# Minibinder design against adenosylhomocysteine nucleosidase

The target is adenosylhomocysteine nucleosidase from Gregarina niphandrodes.

Target sequence: MSGRTAIVVACESELSPLKAGMTNVTSRTLGGKEFFCGQLEGCDVVLVQCGVGRTNAAATTAVACAEFKPQRVINSGSAGGLATGLKIGDVVVSDRLVYGDVDNRCFGLKYGQVPDDLEEFHPSQDLLAAFHSICEKQLEEHGIRVHQGLIVTVESFCESEVVKKNFFNYWPEAKAVEMEGCAVAHVCQQFKVPAIVVRSISDTAEDHIDYHTFAKLAGERSAQVTRAFLKTLI

Starting binder: MAKKFEDKDFNEILRIIMKLVKEYQEDETEEALDELAEIVEELLSFLDDSERNLVKELFKVLGEEDEYLAKIYEKVFEQ

Every structure and outcome here is a computed prediction, not a laboratory measurement.

## The two contact helices

Round 1 changes the binder's F to M at position 10, R to E at 15, D to L at 48 and N to V at 53. On helix 2, F10 rests against target K87, while R15 hydrogen-bonds to target T204 and pairs with D210. Loop residue D48 has no stable partner, and N53 on helix 4 grazes target H142.

Predicted binding is far worse than that of the starting design, which remains the baseline. No reliable pose emerges. Placing a negative charge beside target D210 is a plausible cause.

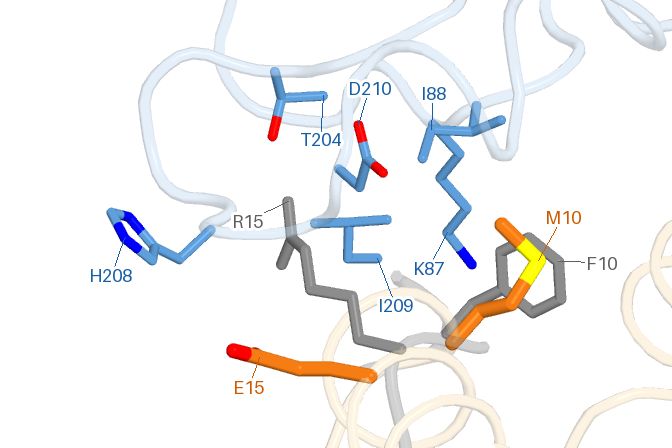
R to E at position 15 and F to M at 10 near target K87, T204 and D210, with old side chains gray, new ones orange and target residues blue. In every panel, a dashed line is a polar contact in that particular model; the text counts only contacts that most of the models share.

Round 2 substitutes E to R at position 57, V to A at 61 and E to A at 65, all on helix 4. E57 contacts target L217, R221 and Q224, V61 meets target K216 and E220, and E65 pairs with K216.

Modelled binding appears greatly diminished, with no dependable placement. Removing acidic partners for target K216 and R221 probably hurts.

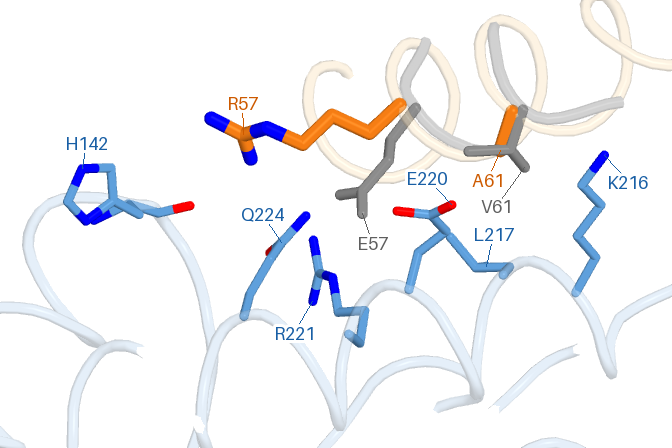
E to R at position 57 and V to A at 61, overlaid on the earlier pose, with target K216, L217 and R221.

Round 3 tries R to I at position 15, L to I at 58 and E to Q at 65. R15 and E65 form salt bridges with target D210 and K216 respectively, and L58 lies against target F214 and L217.

This combination tends to worsen predicted binding and is dropped. I58 keeps the leucine's partners, but I15 loses contact and Q65 touches K216 without a charge, suggesting that the salt bridges matter.

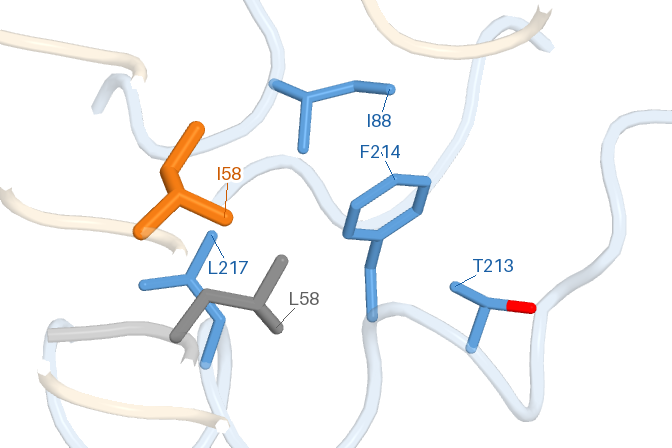
L to I at position 58, with target F214 and L217.

Round 4 makes R to K at position 15, K to R at both 19 and 22, and V to I at 61. R15 engages target T204 and D210, neither lysine has a steady partner, and V61 meets target K216 and E220.

Predicted binding is better than the baseline's, and all four substitutions carry forward. K15 keeps T204 and D210 and adds a salt bridge to target E206. R22 hydrogen-bonds to target T213, the larger I61 reaches target L217, and R19 stays unengaged. Any of these gains could contribute, although binder E64 loses its pairing with target K216.

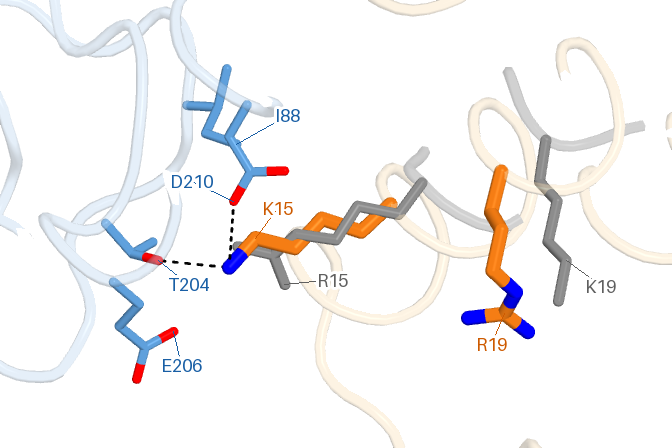
R to K at position 15 and K to R at 19, with target T204, E206 and D210.

## The hydrophobic patch and its rim

Round 5 changes L to A at position 14, M to A at 18 and E to I at 51. L14 covers target I88 and F214, M18 covers target T213 and F214, and E51 pairs with target K87.

Binding appears diminished in the model, so the baseline stays. Both alanines still reach F214, but A14 loses I88, I51 disengages, and binder K15 loses its bridge to target D210. Thinner hydrophobic cover and lost charge pairs are likely causes.

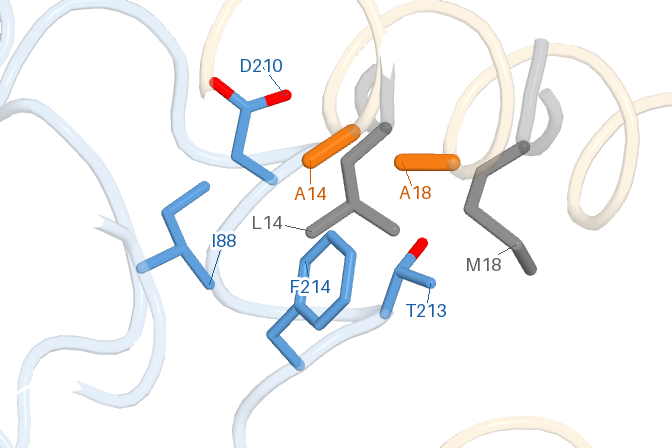
M to A at position 18 and L to A at 14, with target I88, T213 and F214.

Round 6 substitutes L to M at position 14, R to E at 22 and E to Q at 57. L14 touches target I88 and F214, R22 bonds to target T213, and E57 meets target L217 and R221.

The set tends to worsen predicted binding sharply, leaving no trustworthy pose. Glutamine preserves the size of E57 but not its charge, which R221 may require.

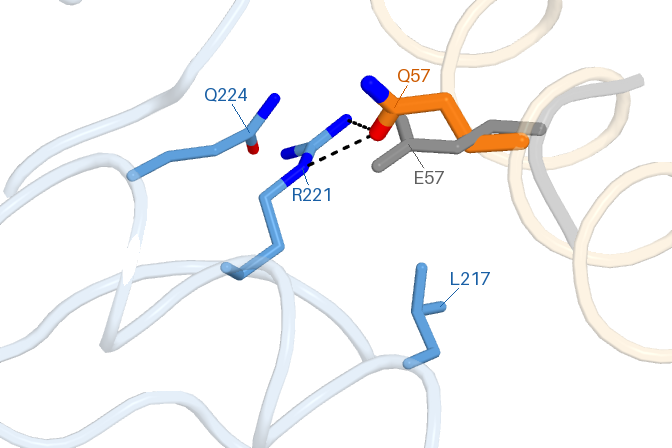
E to Q at position 57, with target L217, R221 and Q224.

Round 7 tries F to V at position 10, E to D at 51, E to I at 57 and L to W at 58. F10 and E51 contact target K87, E57 pairs with target R221, and L58 rests on target F214.

Predicted binding falls far below the baseline's, and the pose is uncertain. Tryptophan may crowd the patch, but the missing acid at 57 could equally be responsible.

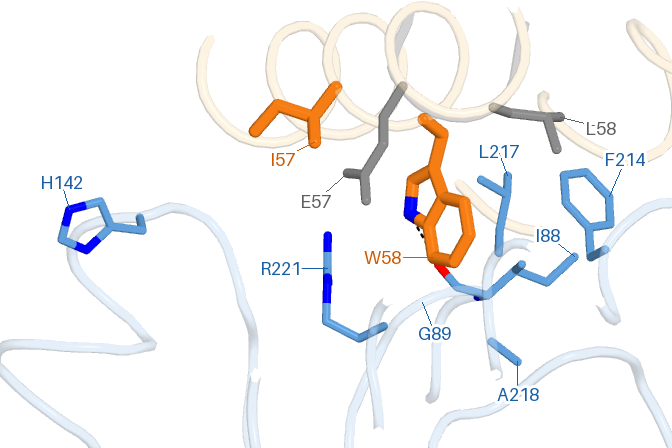
L to W at position 58 and E to I at 57, with target F214, L217 and R221.

## The charged edges

Round 8 makes K to S at position 15, R to E at 22 and E to V at 65. K15 engages target T204, E206 and D210, R22 bonds to target T213, and E65 pairs with target K216.

Computed binding appears much diminished, and the binder shifts. S15 only brushes target F214, E22 has no partner, and V65 leans on target K216 and E220. Losing polar anchors on both helices probably permits the movement.

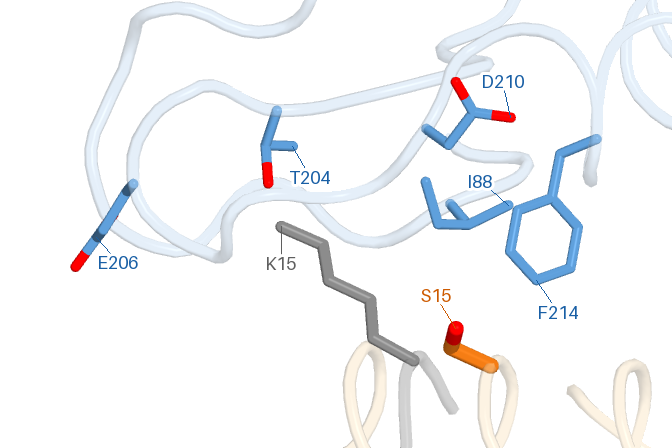
K to S at position 15, with target T204, E206, D210 and F214.

Round 9 changes K to R at position 15, R to A at 22 and E to Q at 51. K15 pairs with target E206 and D210, R22 bonds to target T213, and E51 pairs with target K87.

Together these tend to worsen predicted binding severely. R15 holds target T204 and D210 but misses E206, A22 loses contact, and Q51 hardly reaches K87. Binder D7 picks up a salt bridge to K87, apparently without compensating.

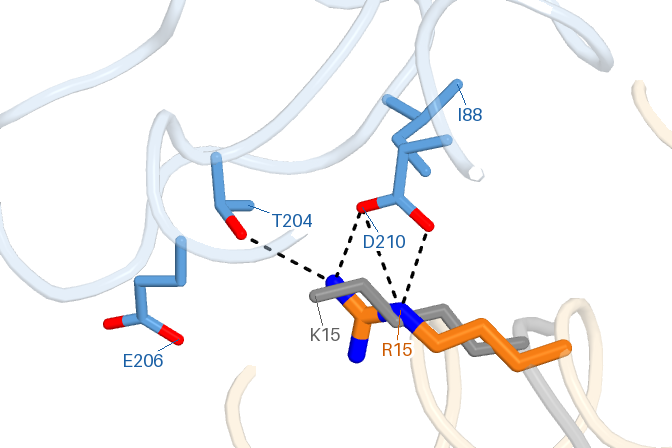
K to R at position 15, with target T204, E206 and D210.

## The target helix and neighboring loops

Round 10 substitutes R to L at position 22, L to V at 58, I to Y at 61 and L to F at 62. R22 bonds to target T213, L58 touches target F214, I61 spans target K216, L217 and E220, and L62 skims target T213 and K216.

Predicted binding is far worse than the baseline's, without a credible pose. Adjacent aromatic rings may fit poorly against the target helix, though no substitution is isolated.

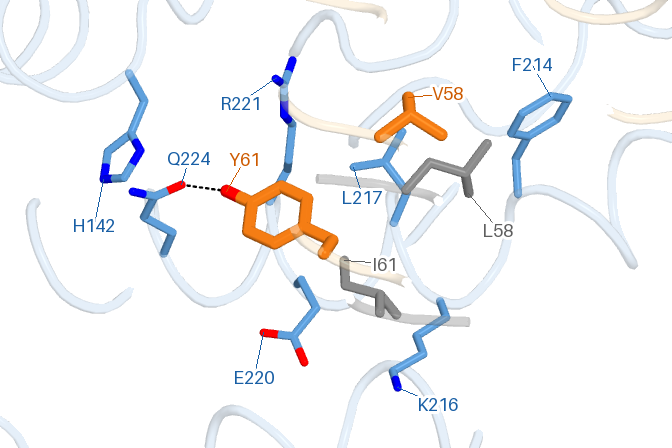
I to Y at position 61 and L to V at 58, with target F214, K216, L217 and E220.

Round 11 tries N to Y at position 11, E to Q at 57 and L to I at 58. N11 hydrogen-bonds to the backbone of target L86 and I88, E57 pairs with target R221, and L58 touches target F214.

Modelled binding appears greatly weakened, and placement is unresolved. Asparagine's small amide can both donate and accept backbone hydrogen bonds, an arrangement tyrosine probably cannot reproduce here.

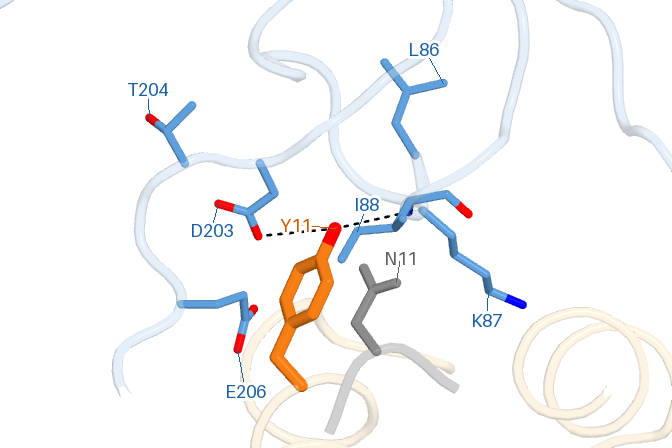
N to Y at position 11, with target L86, K87 and I88.

Round 12 makes K to M at position 15, E to Y at 57 and E to F at 65. The old residues pair with target E206 and D210, R221, and K216, respectively.

These substitutions tend to worsen predicted binding drastically, and no convincing pose results. Greasy side chains seem to be poor replacements for complementary charges.

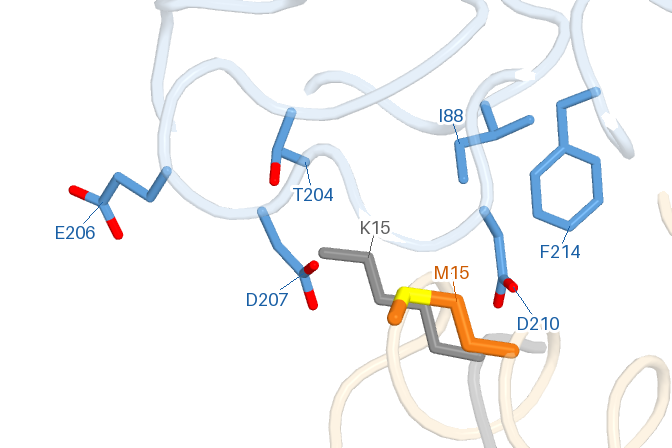
K to M at position 15, with target T204, E206 and D210.

Round 13 changes N to H at position 11, L to I at 14, L to I at 58 and L to N at 62. N11 holds the target backbone at L86 and I88, L14 and L58 share target F214, and L62 lightly touches target T213 and K216.

Predicted binding is far below the baseline's, again with no reliable pose. Histidine may disturb the backbone bonds, and a polar residue at 62 may weaken nearby packing.

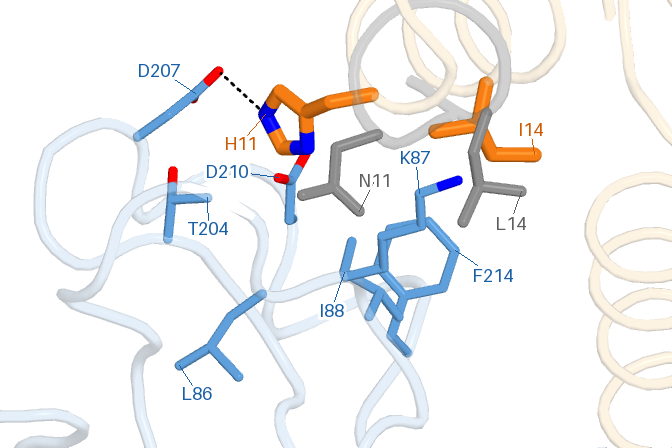
N to H at position 11 and L to I at 14, with target L86, I88 and F214.

Round 14 substitutes F to Y at position 10, R to E at 22 and L to F at 62. F10 lies against target K87, R22 bonds to target T213, and L62 skims target T213 and K216.

Binding appears strongly diminished in the prediction. Y10 gains a hydrogen bond to the target I88 backbone and F62 reaches target L217, but E22 disengages, binder L54 loses target L217 and R221, and E57 loses L217. The losses seemingly outweigh the gains.

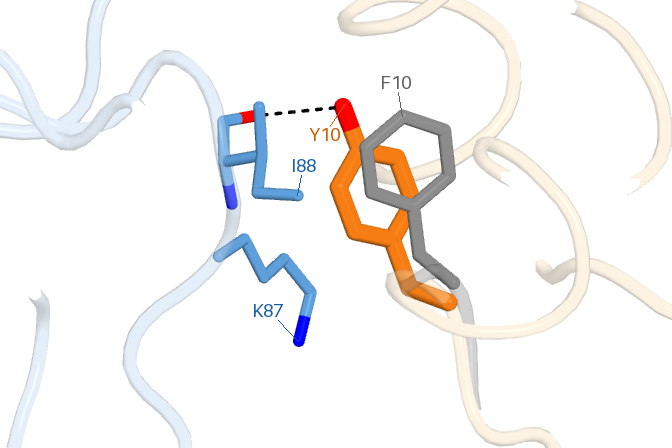
F to Y at position 10, with target K87 and I88.

Round 15 tries L to F at position 14, K to Y at 15, L to P at 58 and E to Q at 65. Both leucines touch target F214, K15 pairs with target E206 and D210, and E65 pairs with target K216.

The combination tends to worsen predicted binding greatly, with no dependable pose. Proline in mid-helix probably distorts helix 4, compounding the loss of charges.

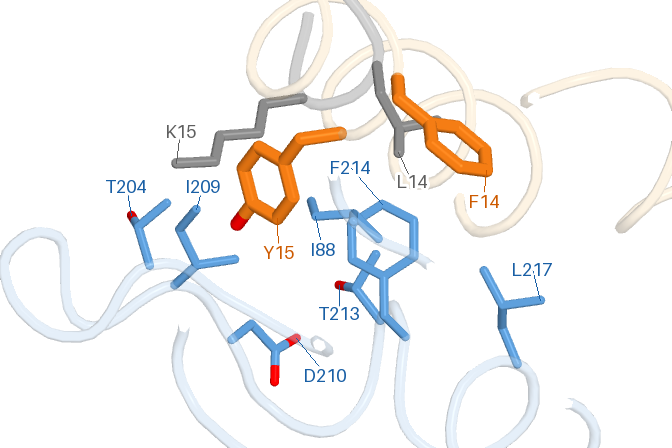
K to Y at position 15 and L to F at 14, with target T204, D210 and F214.

Round 16 makes L to I at position 14, D to P at 49 and L to T at 54. L14 touches target I88 and F214, D49 at the start of helix 4 has no steady partner, and L54 lies against target L217 and R221.

Predicted binding is better than the baseline's, and all three substitutions are kept. T54 gives up L217 but hydrogen-bonds to R221, I14 retains F214, and binder K15 now also reaches F214. The threonine hydroxyl plausibly suits the arginine. P49 makes no stable contact, though proline often fits a helix's first turn. I14 also features in round 13, so its own effect is unclear.

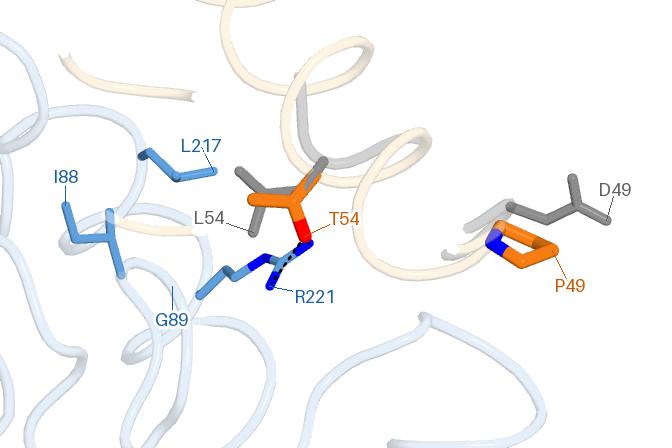
L to T at position 54 and D to P at 49, with target L217 and R221.

## What the target wants

The best design combines rounds 4 and 16. It has a confidently modelled interface and is predicted to bind far better than the starting design.

Final binder: MAKKFEDKDFNEIIKIIMRLVREYQEDETEEALDELAEIVEELLSFLDPSERNTVKELFKILGEEDEYLAKIYEKVFEQ

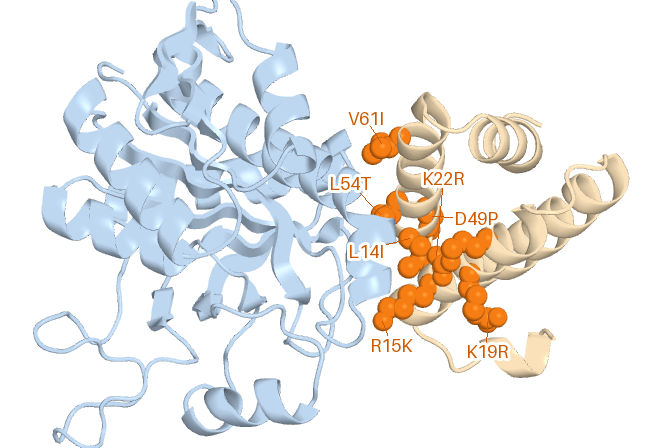
The final complex, with the target pale blue, the binder pale orange and side chains changed from the start as orange spheres.

The predictions favor medium-sized hydrophobic side chains at binder positions 14, 18, 58 and 61, covering target T213, F214 and L217. Around that patch, they favor lysine at 15 for target T204, E206 and D210, arginine at 22 for T213, and threonine at 54 for R221. Glutamates at 51, 57 and 65 complement target K87, R221 and K216. Asparagine at 11 holds the backbone of the target's L86 to I88 loop, with F10 alongside.

The predictions disfavor neutralizing or reversing those charges, replacing N11, adding aromatic bulk at 14, 58, 61 or 62, and placing proline in mid-helix. Because every round combines substitutions, these preferences are inferences from shared patterns, and no single residue's contribution is established.